The target is the regulatory protein BlaI from Phycisphaerae.

Target sequence: MPRKQSQKENSRPSELELQVLSVLWDKGPASVRDVMNSLPDGKQRAYTSVLSVMQVMEKKRLLTHTRQGNTHIYKPTKPRRAVVDPLMKRLASNIFNGSKVSMVQSLLGSEKLTDAELAKLEQLIESKKK

Starting nanobody, numbered sequentially rather than by an antibody scheme: QVQLVESGGGLVQAGGSLRLSCAASGFTFSDNAMGWYRQAPGKEREFVAAISSDGDVTYYADSVKGRFTISRDNAKNTVYLQMNSLKPEDTAVYYCAVAVPDEDRGGGYDNYWGQGTQVTVSS

Co-folded model of the target and the binder:
């Protein structure tokens, strides 16, 4: 008979869900085990925990699965832009007063860019002028 | 309050079988995946098996695959571990586990563990 209540552990739910989506967008459809082993924050998590999160995401229609042999293979129901664009708009509105330039300035202030990345950004800026 | 009550452990000879049960309360059992873990003396707790909320997905550690079967009865709020062809290496305390999602955030969870039940496999 158990004598103690289970250990309680809290996490930020949107962060873990985004990590699961990031794995699936980057590596393609995958099993729970594959996702568990590929999470970007590198934290070890129990299989049951990752399975539980992915079941919640499927109930929320963020994921769907197919069966490949005896394994369920999950994929996102939405492309990366469909998830990221609303988040970026909310960030711009709530923190940067709707200023896209202020968001870019903040990002550039916190990031080191390679010469190749800078050249790509210059090309993107030129394309928007047209 | 989440409670997990393991039972069914004991002493068994190698090659024998045991069936562990875990009675669960304090959460919506049919909405949650369940797992079994074990810890032998001087070792870290290790994964044994997991089962999805509807029972459709099961997964096993390589060391027990083909010998152990996880199952659940959602009407009785109980998860089971049928252990066949037991080996002395299976000697451990076996724990039932659940990760309960935080409904407000969708991706968060609270981990819960039972007190465990001892399984001892003698030669």
């Amino acid at each position: 008979m158990p004598r103690k209540q289970s250990q309680k552990e809290n996490s930020r739910p949107s962060e873990l869900e985004l990590q699961v989506l990031s794995v699936l967008w980057d590596k393609g459809p995958a099993s729970v085990r594959d996702v568990m082993n590929s999470l970007p924050d590198g934290k070890q998590r129990a299989y049951t925990s990752v399975l539980s999160v992915m079941q919640v995401m499927e109930k929320k229609r963020l994921l769907t699965h197919t069966r490949q042999g005896n394994t369920h293979i999950y994929k996102p129901t939405k492309p990366r832009r469909a998830v990221v664009d609303p988040l970026m708009k909310r960030l711009a509105s709530n923190i940067f007063n709707g200023s896209k330039v202020s968001m870019v300035q903040s990002l550039l202030g916190s990031e080191k860019l390679t010469d190749a990345e800078l050249a790509k950004l210059e090309q993107l800026i030129e394309s928007k002028k047209k | 309050q989440v409670q997990l009550v393991e039972s069914g452990g004991g002493l068994v000879q190698a090659g024998g079988s045991l069936r562990l049960s875990c009675a669960a309360s304090g959460f919506t059992f049919s909405d949650n995946a369940m797992g079994w873990y074990r810890q032998a003396p001087g070792k870290e707790r290790e994964f044994v098996a997991a089962i999805s909320s509807d029972g459709d997905v099961t997964y096993y550690a390589d060391s027990v695959k083909g010998r152990f079967t996880i199952s659940r009865d959602n009407a009785k709020n109980t998860v089971y571990l049928q252990m066949n062809s037991l080996k002395p290496e299976d000697t451990a305390v076996y724990y039932c586990a659940v990760a309960v999602p935080d409904e407000d955030r969708g991706g968060g969870y609270d981990n819960y563990w039972g007190q465990g039940t001892q399984v001892t496999v003698s030669s």

All structures and binding outcomes here are computational predictions, and none comes from an assay.

Problem: Will the target be bound less tightly after Y59D/G107E?

Solution: No, far more tightly, by prediction, and this becomes the baseline. The starting nanobody has no reliable pose. Now Asp59 in CDR2 forms a salt bridge with target Arg33, and both hydrogen-bonds to and rests against target Tyr47. Glu107 in CDR3 only grazes target Leu16. The charge pair is a plausible source of the gain, though the trial does not separate the replacements.

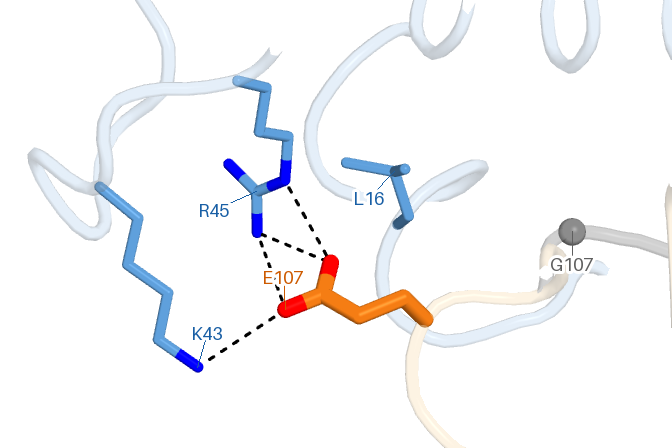
G107E near target Leu16, Lys43 and Arg45 (blue), with the old binder laid onto the new pose, the old residue gray and the new orange. Throughout, dashed lines are the polar contacts of just the one model drawn; the discussion ignores those that don't recur across predictions.

Problem: Does S52V/D59F tend to improve or spoil binding?

Solution: It is predicted to spoil it badly. Binder Val52 gains packing against target Leu51, and Phe59 lies against target Val32, Tyr47, Leu51 and His72. The aspartate's salt bridge and hydrogen bond are gone, however, and the added nonpolar contact apparently cannot make up for them.

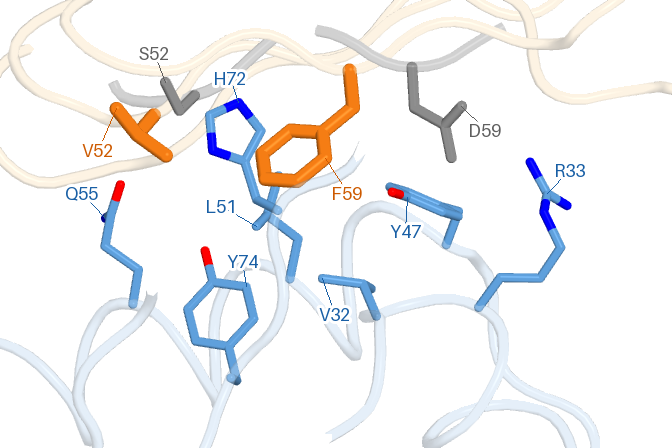
S52V/D59F among target Val32, Arg33, Tyr47, Leu51 and His72.

Problem: Does I51V/S53T render the binder less effective?

Solution: Yes, less effective in the model. Binder position 51 only brushes target Leu51 with either side chain. Ser53 makes a backbone hydrogen bond to target Gln55, which Thr53 loses. Either replacement might nudge the CDR2 backbone out of position.

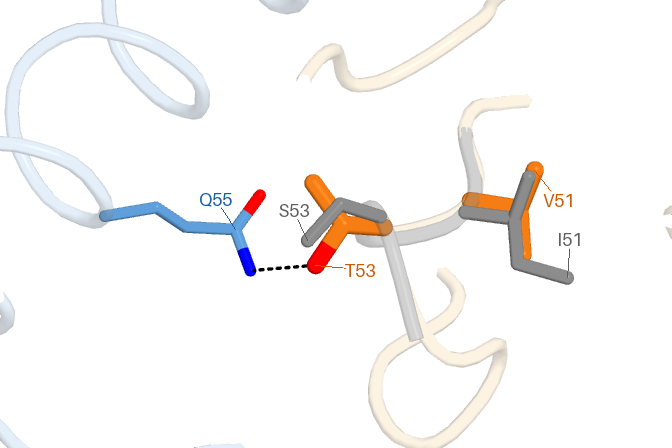
I51V/S53T with target Gln55.

Problem: Is the effect of G106P/N111M on affinity positive, negative or null?

Solution: Positive, as computed, and both replacements join the baseline. In CDR3, Pro106 turns glycine's faint contact with target Glu15 into a hydrogen bond between backbones. Met111 trades asparagine's hydrogen bond to target Ser49 for packing against target Ala46. Proline may stiffen the loop and methionine may bury more surface, but their shares are unknown.

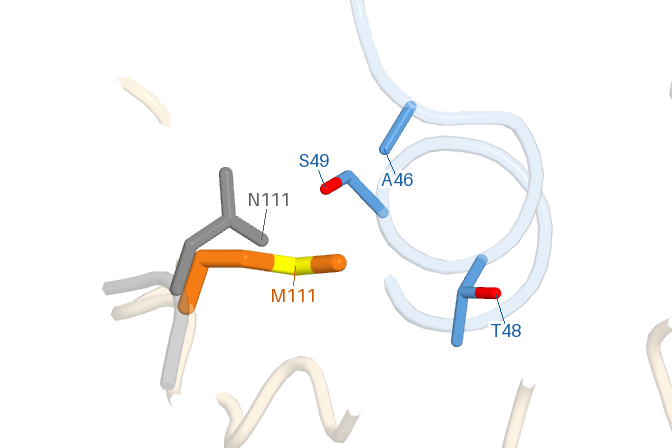
N111M beside target Ala46, Thr48 and Ser49.

Problem: Would dropping A99D/E107G mean missing a better binder?

Solution: No, predicted binding declines sharply, and no dependable pose remains. In the baseline, Ala99 of CDR3 sits against target Ser49 and makes a backbone hydrogen bond to target Ser52, while Glu107 now has a salt bridge with target Arg45. Aspartate probably puts a charge into a tight space, and glycine cannot form that bridge. Either could be damaging.

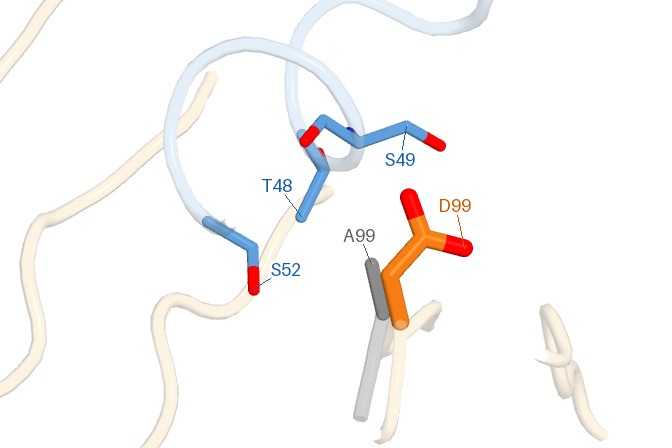
A99D laid onto the earlier design's pose, near target Thr48, Ser49 and Ser52.

Problem: How would you rate S53V/D59N for affinity: positive, negative or null?

Solution: Negative, the prediction says. Binder Val53 keeps the backbone hydrogen bond to target Gln55 and adds packing there. Asn59 still leans on target Tyr47 but no longer hydrogen-bonds to it, and the salt bridge with target Arg33 becomes a hydrogen bond. Asparagine is shaped much like aspartate, which suggests that the charge matters.

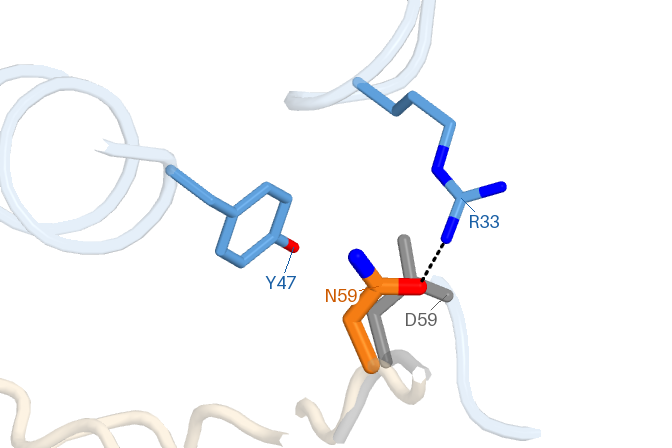
D59N with target Arg33 and Tyr47.

Problem: Will the nanobody hold the target less tightly after D31L/D59Y?

Solution: Yes, it is expected to hold less tightly. Position 31 in CDR1 scarcely reaches the target either way. Binder Tyr59 packs against target Arg33 and Tyr47 and hydrogen-bonds to the arginine, but offers it no opposite charge. Neighbouring binder Tyr60 also loses its backbone hydrogen bond to Arg33, so the cost probably lies there.

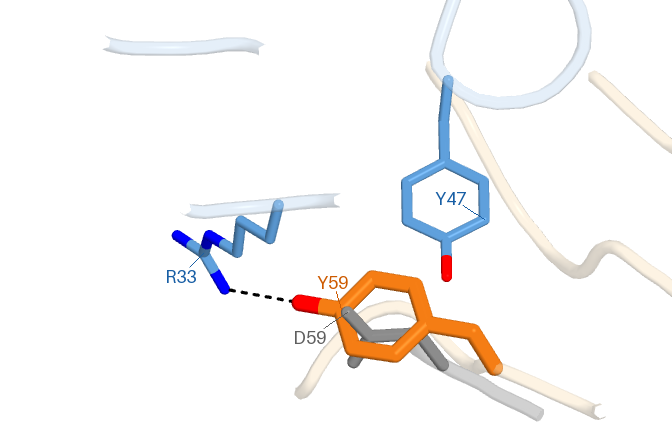
D59Y with target Arg33 and Tyr47.

Problem: Can you tell me whether A33L/A50M improves or spoils binding?

Solution: It spoils predicted binding severely, and the nanobody can no longer be placed with confidence. In the baseline, Ala33 of CDR1 rests on target Leu51 and Ala50 of CDR2 on target Tyr47. Where a methyl group already reaches the target, a longer side chain may push the surfaces apart, so at least one replacement is probably too bulky.

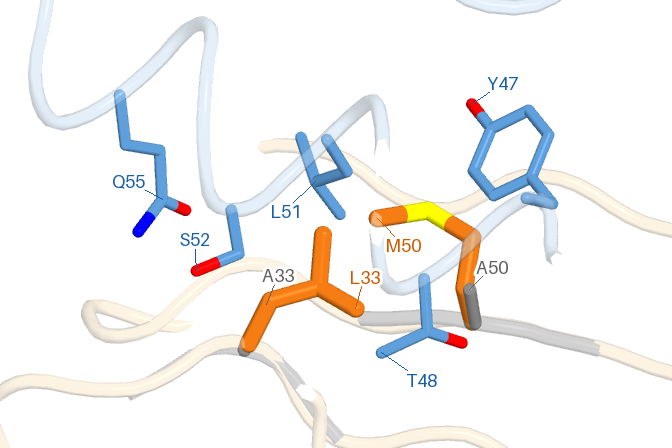
A33L/A50M laid onto the earlier design's pose, near target Tyr47, Thr48 and Leu51.

Problem: Does S52N/V57A make the nanobody less effective at binding?

Solution: No, more effective by prediction, and this is the new baseline. Binder Asn52 touches target Leu51, Gln55 and His72 only lightly, and Ala57 packs against His72 as valine did. These contacts explain little. Elsewhere, binder Thr58 gains a backbone-to-backbone hydrogen bond with target Asn70, and binder Tyr109 gains a hydrogen bond to target Ser49 while losing its packing on target Leu16. The loops may be settling differently.

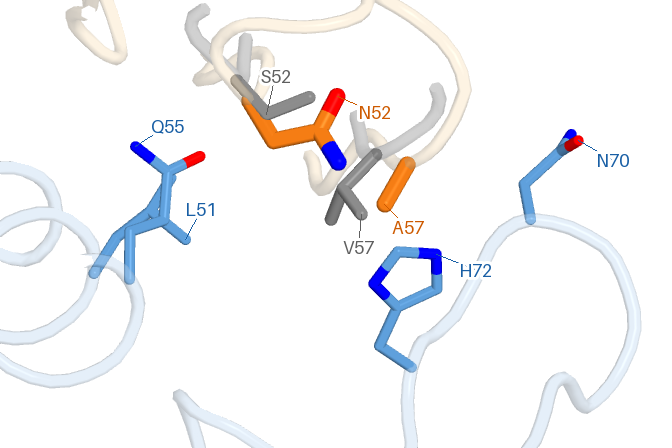
S52N/V57A among target Leu51, Gln55, Asn70 and His72.

Problem: Does D56T/A57Q have a positive, negative or null effect on affinity?

Solution: About null, as modelled, so the baseline stays. Binder Asp56 hardly meets the target, whereas Thr56 hydrogen-bonds to target His72 and makes a backbone hydrogen bond to target Arg67. Gln57 keeps the packing on His72 and adds hydrogen bonds to it and to target Tyr74. The extra bonds bring no evident gain, perhaps because they merely replace bonds to water.

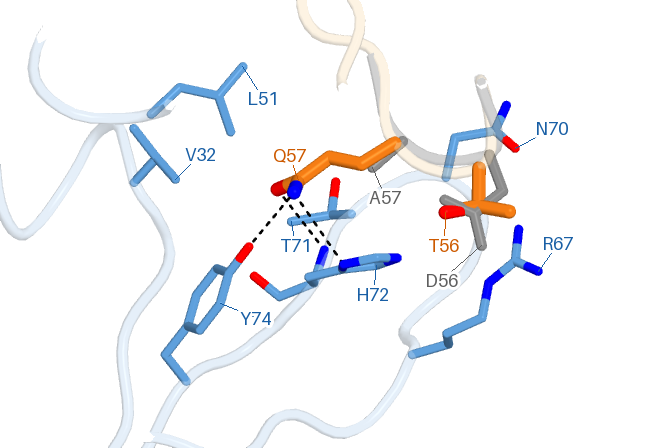
D56T/A57Q near target Arg67, Asn70, His72 and Tyr74.

Problem: If we leave out D56N/D59V, do we miss a better binder?

Solution: No, computed binding falls a long way. Binder position 56 stays marginal as asparagine. Val59 retains packing against target Tyr47 but can neither hydrogen-bond to it nor pair with target Arg33. Binder Tyr109 regains target Leu16, and binder Glu107 no longer sits close to the like charge of target Asp41, yet these changes seem too small to compensate.

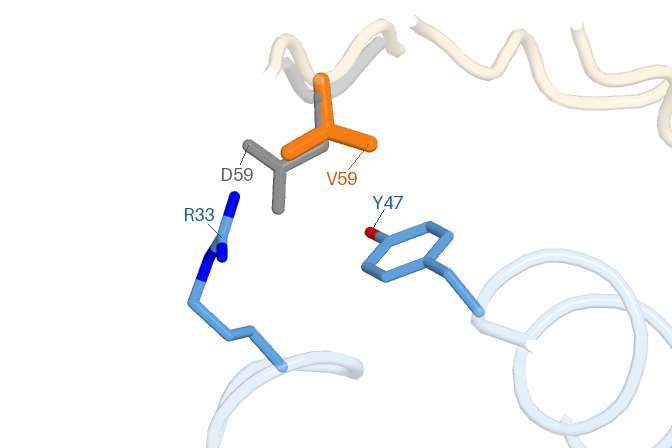
D59V with target Arg33 and Tyr47.

Problem: Would you rate D59Y/E107G as positive, negative or null for affinity?

Solution: Strongly negative, by prediction. The salt bridges to target Arg33 and Arg45 both disappear, and the pose shifts. Binder Tyr59 lies against target Val32, Tyr47, Leu51 and Thr71, while Gly107 only skims the surface. Binder Ala50 loses its packing on Tyr47, and binder Lys65 comes near Arg33, where the positive charges probably repel.

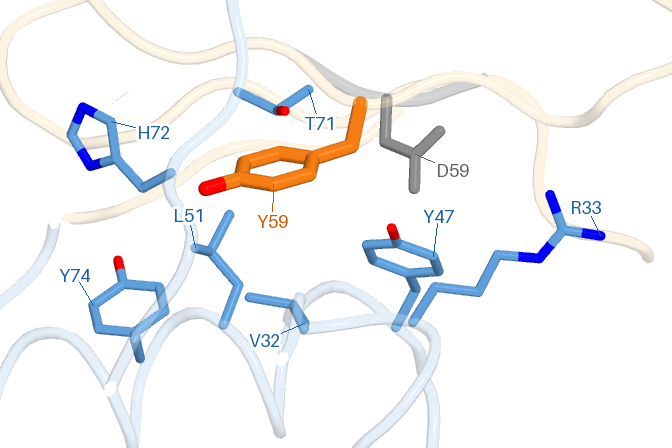
D59Y among target Val32, Arg33, Tyr47, Leu51 and Thr71.

Problem: Will binding be less tight after D59V/P106N?

Solution: Yes, far less tight in the model. Binder Val59 again keeps only the packing against target Tyr47. Asn106 makes a backbone hydrogen bond with target Glu15, which Pro106 merely brushes in this baseline. Binder Tyr109 swaps its hydrogen bond to target Ser49 for packing on target Leu16, and binder Met111 comes off target Ala46. The missing aspartate, common to both Val59 trials, is the likeliest cause.

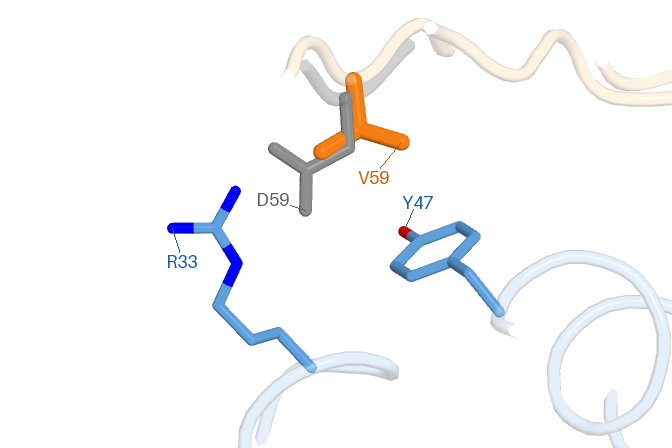
D59V beside target Arg33 and Tyr47.

Problem: Would you say N32L/G35A tends to improve or spoil binding?

Solution: It is expected to spoil it greatly. In CDR1, Asn32 grazes target Gln55, whereas Leu32 finds no consistent contact. Ala35 presses against target Thr48, which glycine only just reaches. Binder Ser53 loses its backbone hydrogen bond to Gln55, although binder Glu107 is no longer close to target Asp41. Even one added methyl may act as a wedge, but the leucine could also disturb the loop.

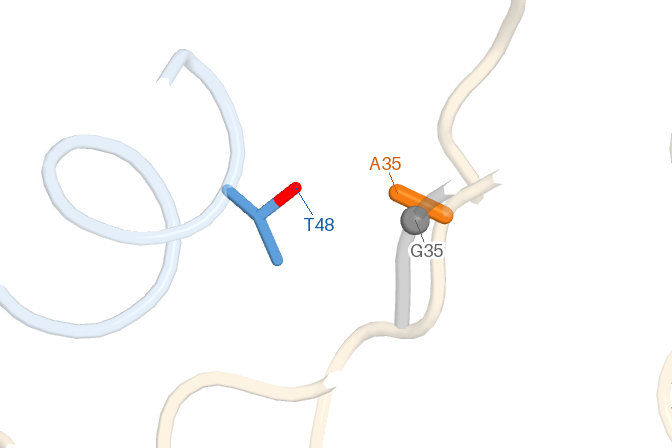
G35A with target Thr48.

Problem: Does G35N/N52K render the binder less effective?

Solution: Yes, far less effective by prediction, with no trustworthy pose. In the baseline, binder Gly35 lightly touches target Thr48, and Asn52 lightly touches target Leu51, Gln55 and His72. Both replacements add bulk, and lysine adds charge. Crowding at position 35 would fit the alanine result too, though neither trial isolates it.

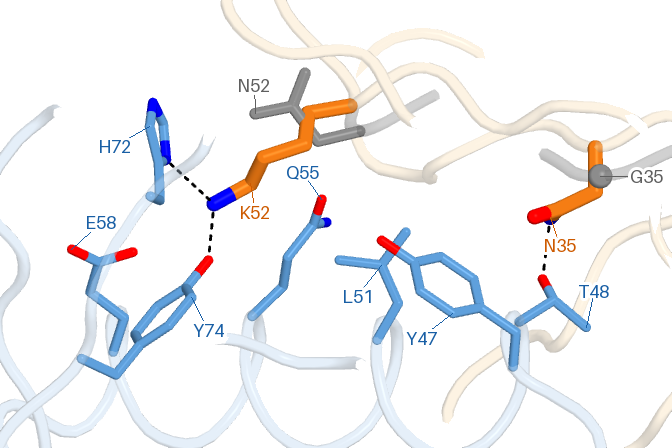
G35N/N52K laid onto the earlier design's pose, near target Thr48, Leu51, Gln55 and His72.

The best design carries S52N/V57A/Y59D/G106P/G107E/N111M. It has a confidently modelled interface and is predicted to bind far better than the start.

Final sequence: QVQLVESGGGLVQAGGSLRLSCAASGFTFSDNAMGWYRQAPGKEREFVAAINSDGDATDYADSVKGRFTISRDNAKNTVYLQMNSLKPEDTAVYYCAVAVPDEDRPEGYDMYWGQGTQVTVSS

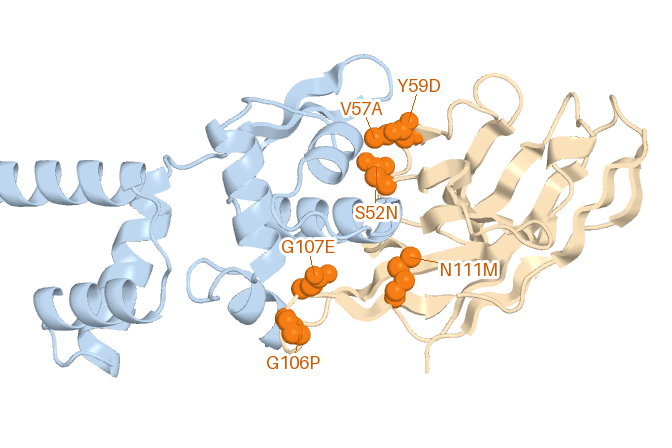
The whole final complex, with the target pale blue, the binder pale orange and side chains that differ from the start as orange spheres.

What does this target want from a binder? The predictions most consistently favor aspartate at binder position 59, facing target Arg33 and Tyr47. Every trial that replaces it fares worse, always alongside another replacement, and the loss is smaller when the new residue still hydrogen-bonds to Arg33. They also appear to favor Glu107, paired with target Arg45 despite nearby target Asp41.

Around these charges, the favored interface fits closely. Binder Ala33, Ala50, Ala57 and Ala99 meet target Leu51, Tyr47, His72 and Ser49, respectively. The binder's framework aromatics Tyr37 and Phe47 cover target Ala46 to Thr48, while Pro101, Tyr109 and Met111 in CDR3 pack against target Val56, Val53 and Ala46. Binder Ser53, Thr58 and Tyr60 supply backbone hydrogen bonds.

The predictions argue against removing the two acids, adding bulk around binder positions 33, 35 and 50, or placing a charge at 99, although these lessons all rest on paired replacements. They favor matched charges and small side chains where the surfaces meet, and extra contacts alone do not ensure a better design.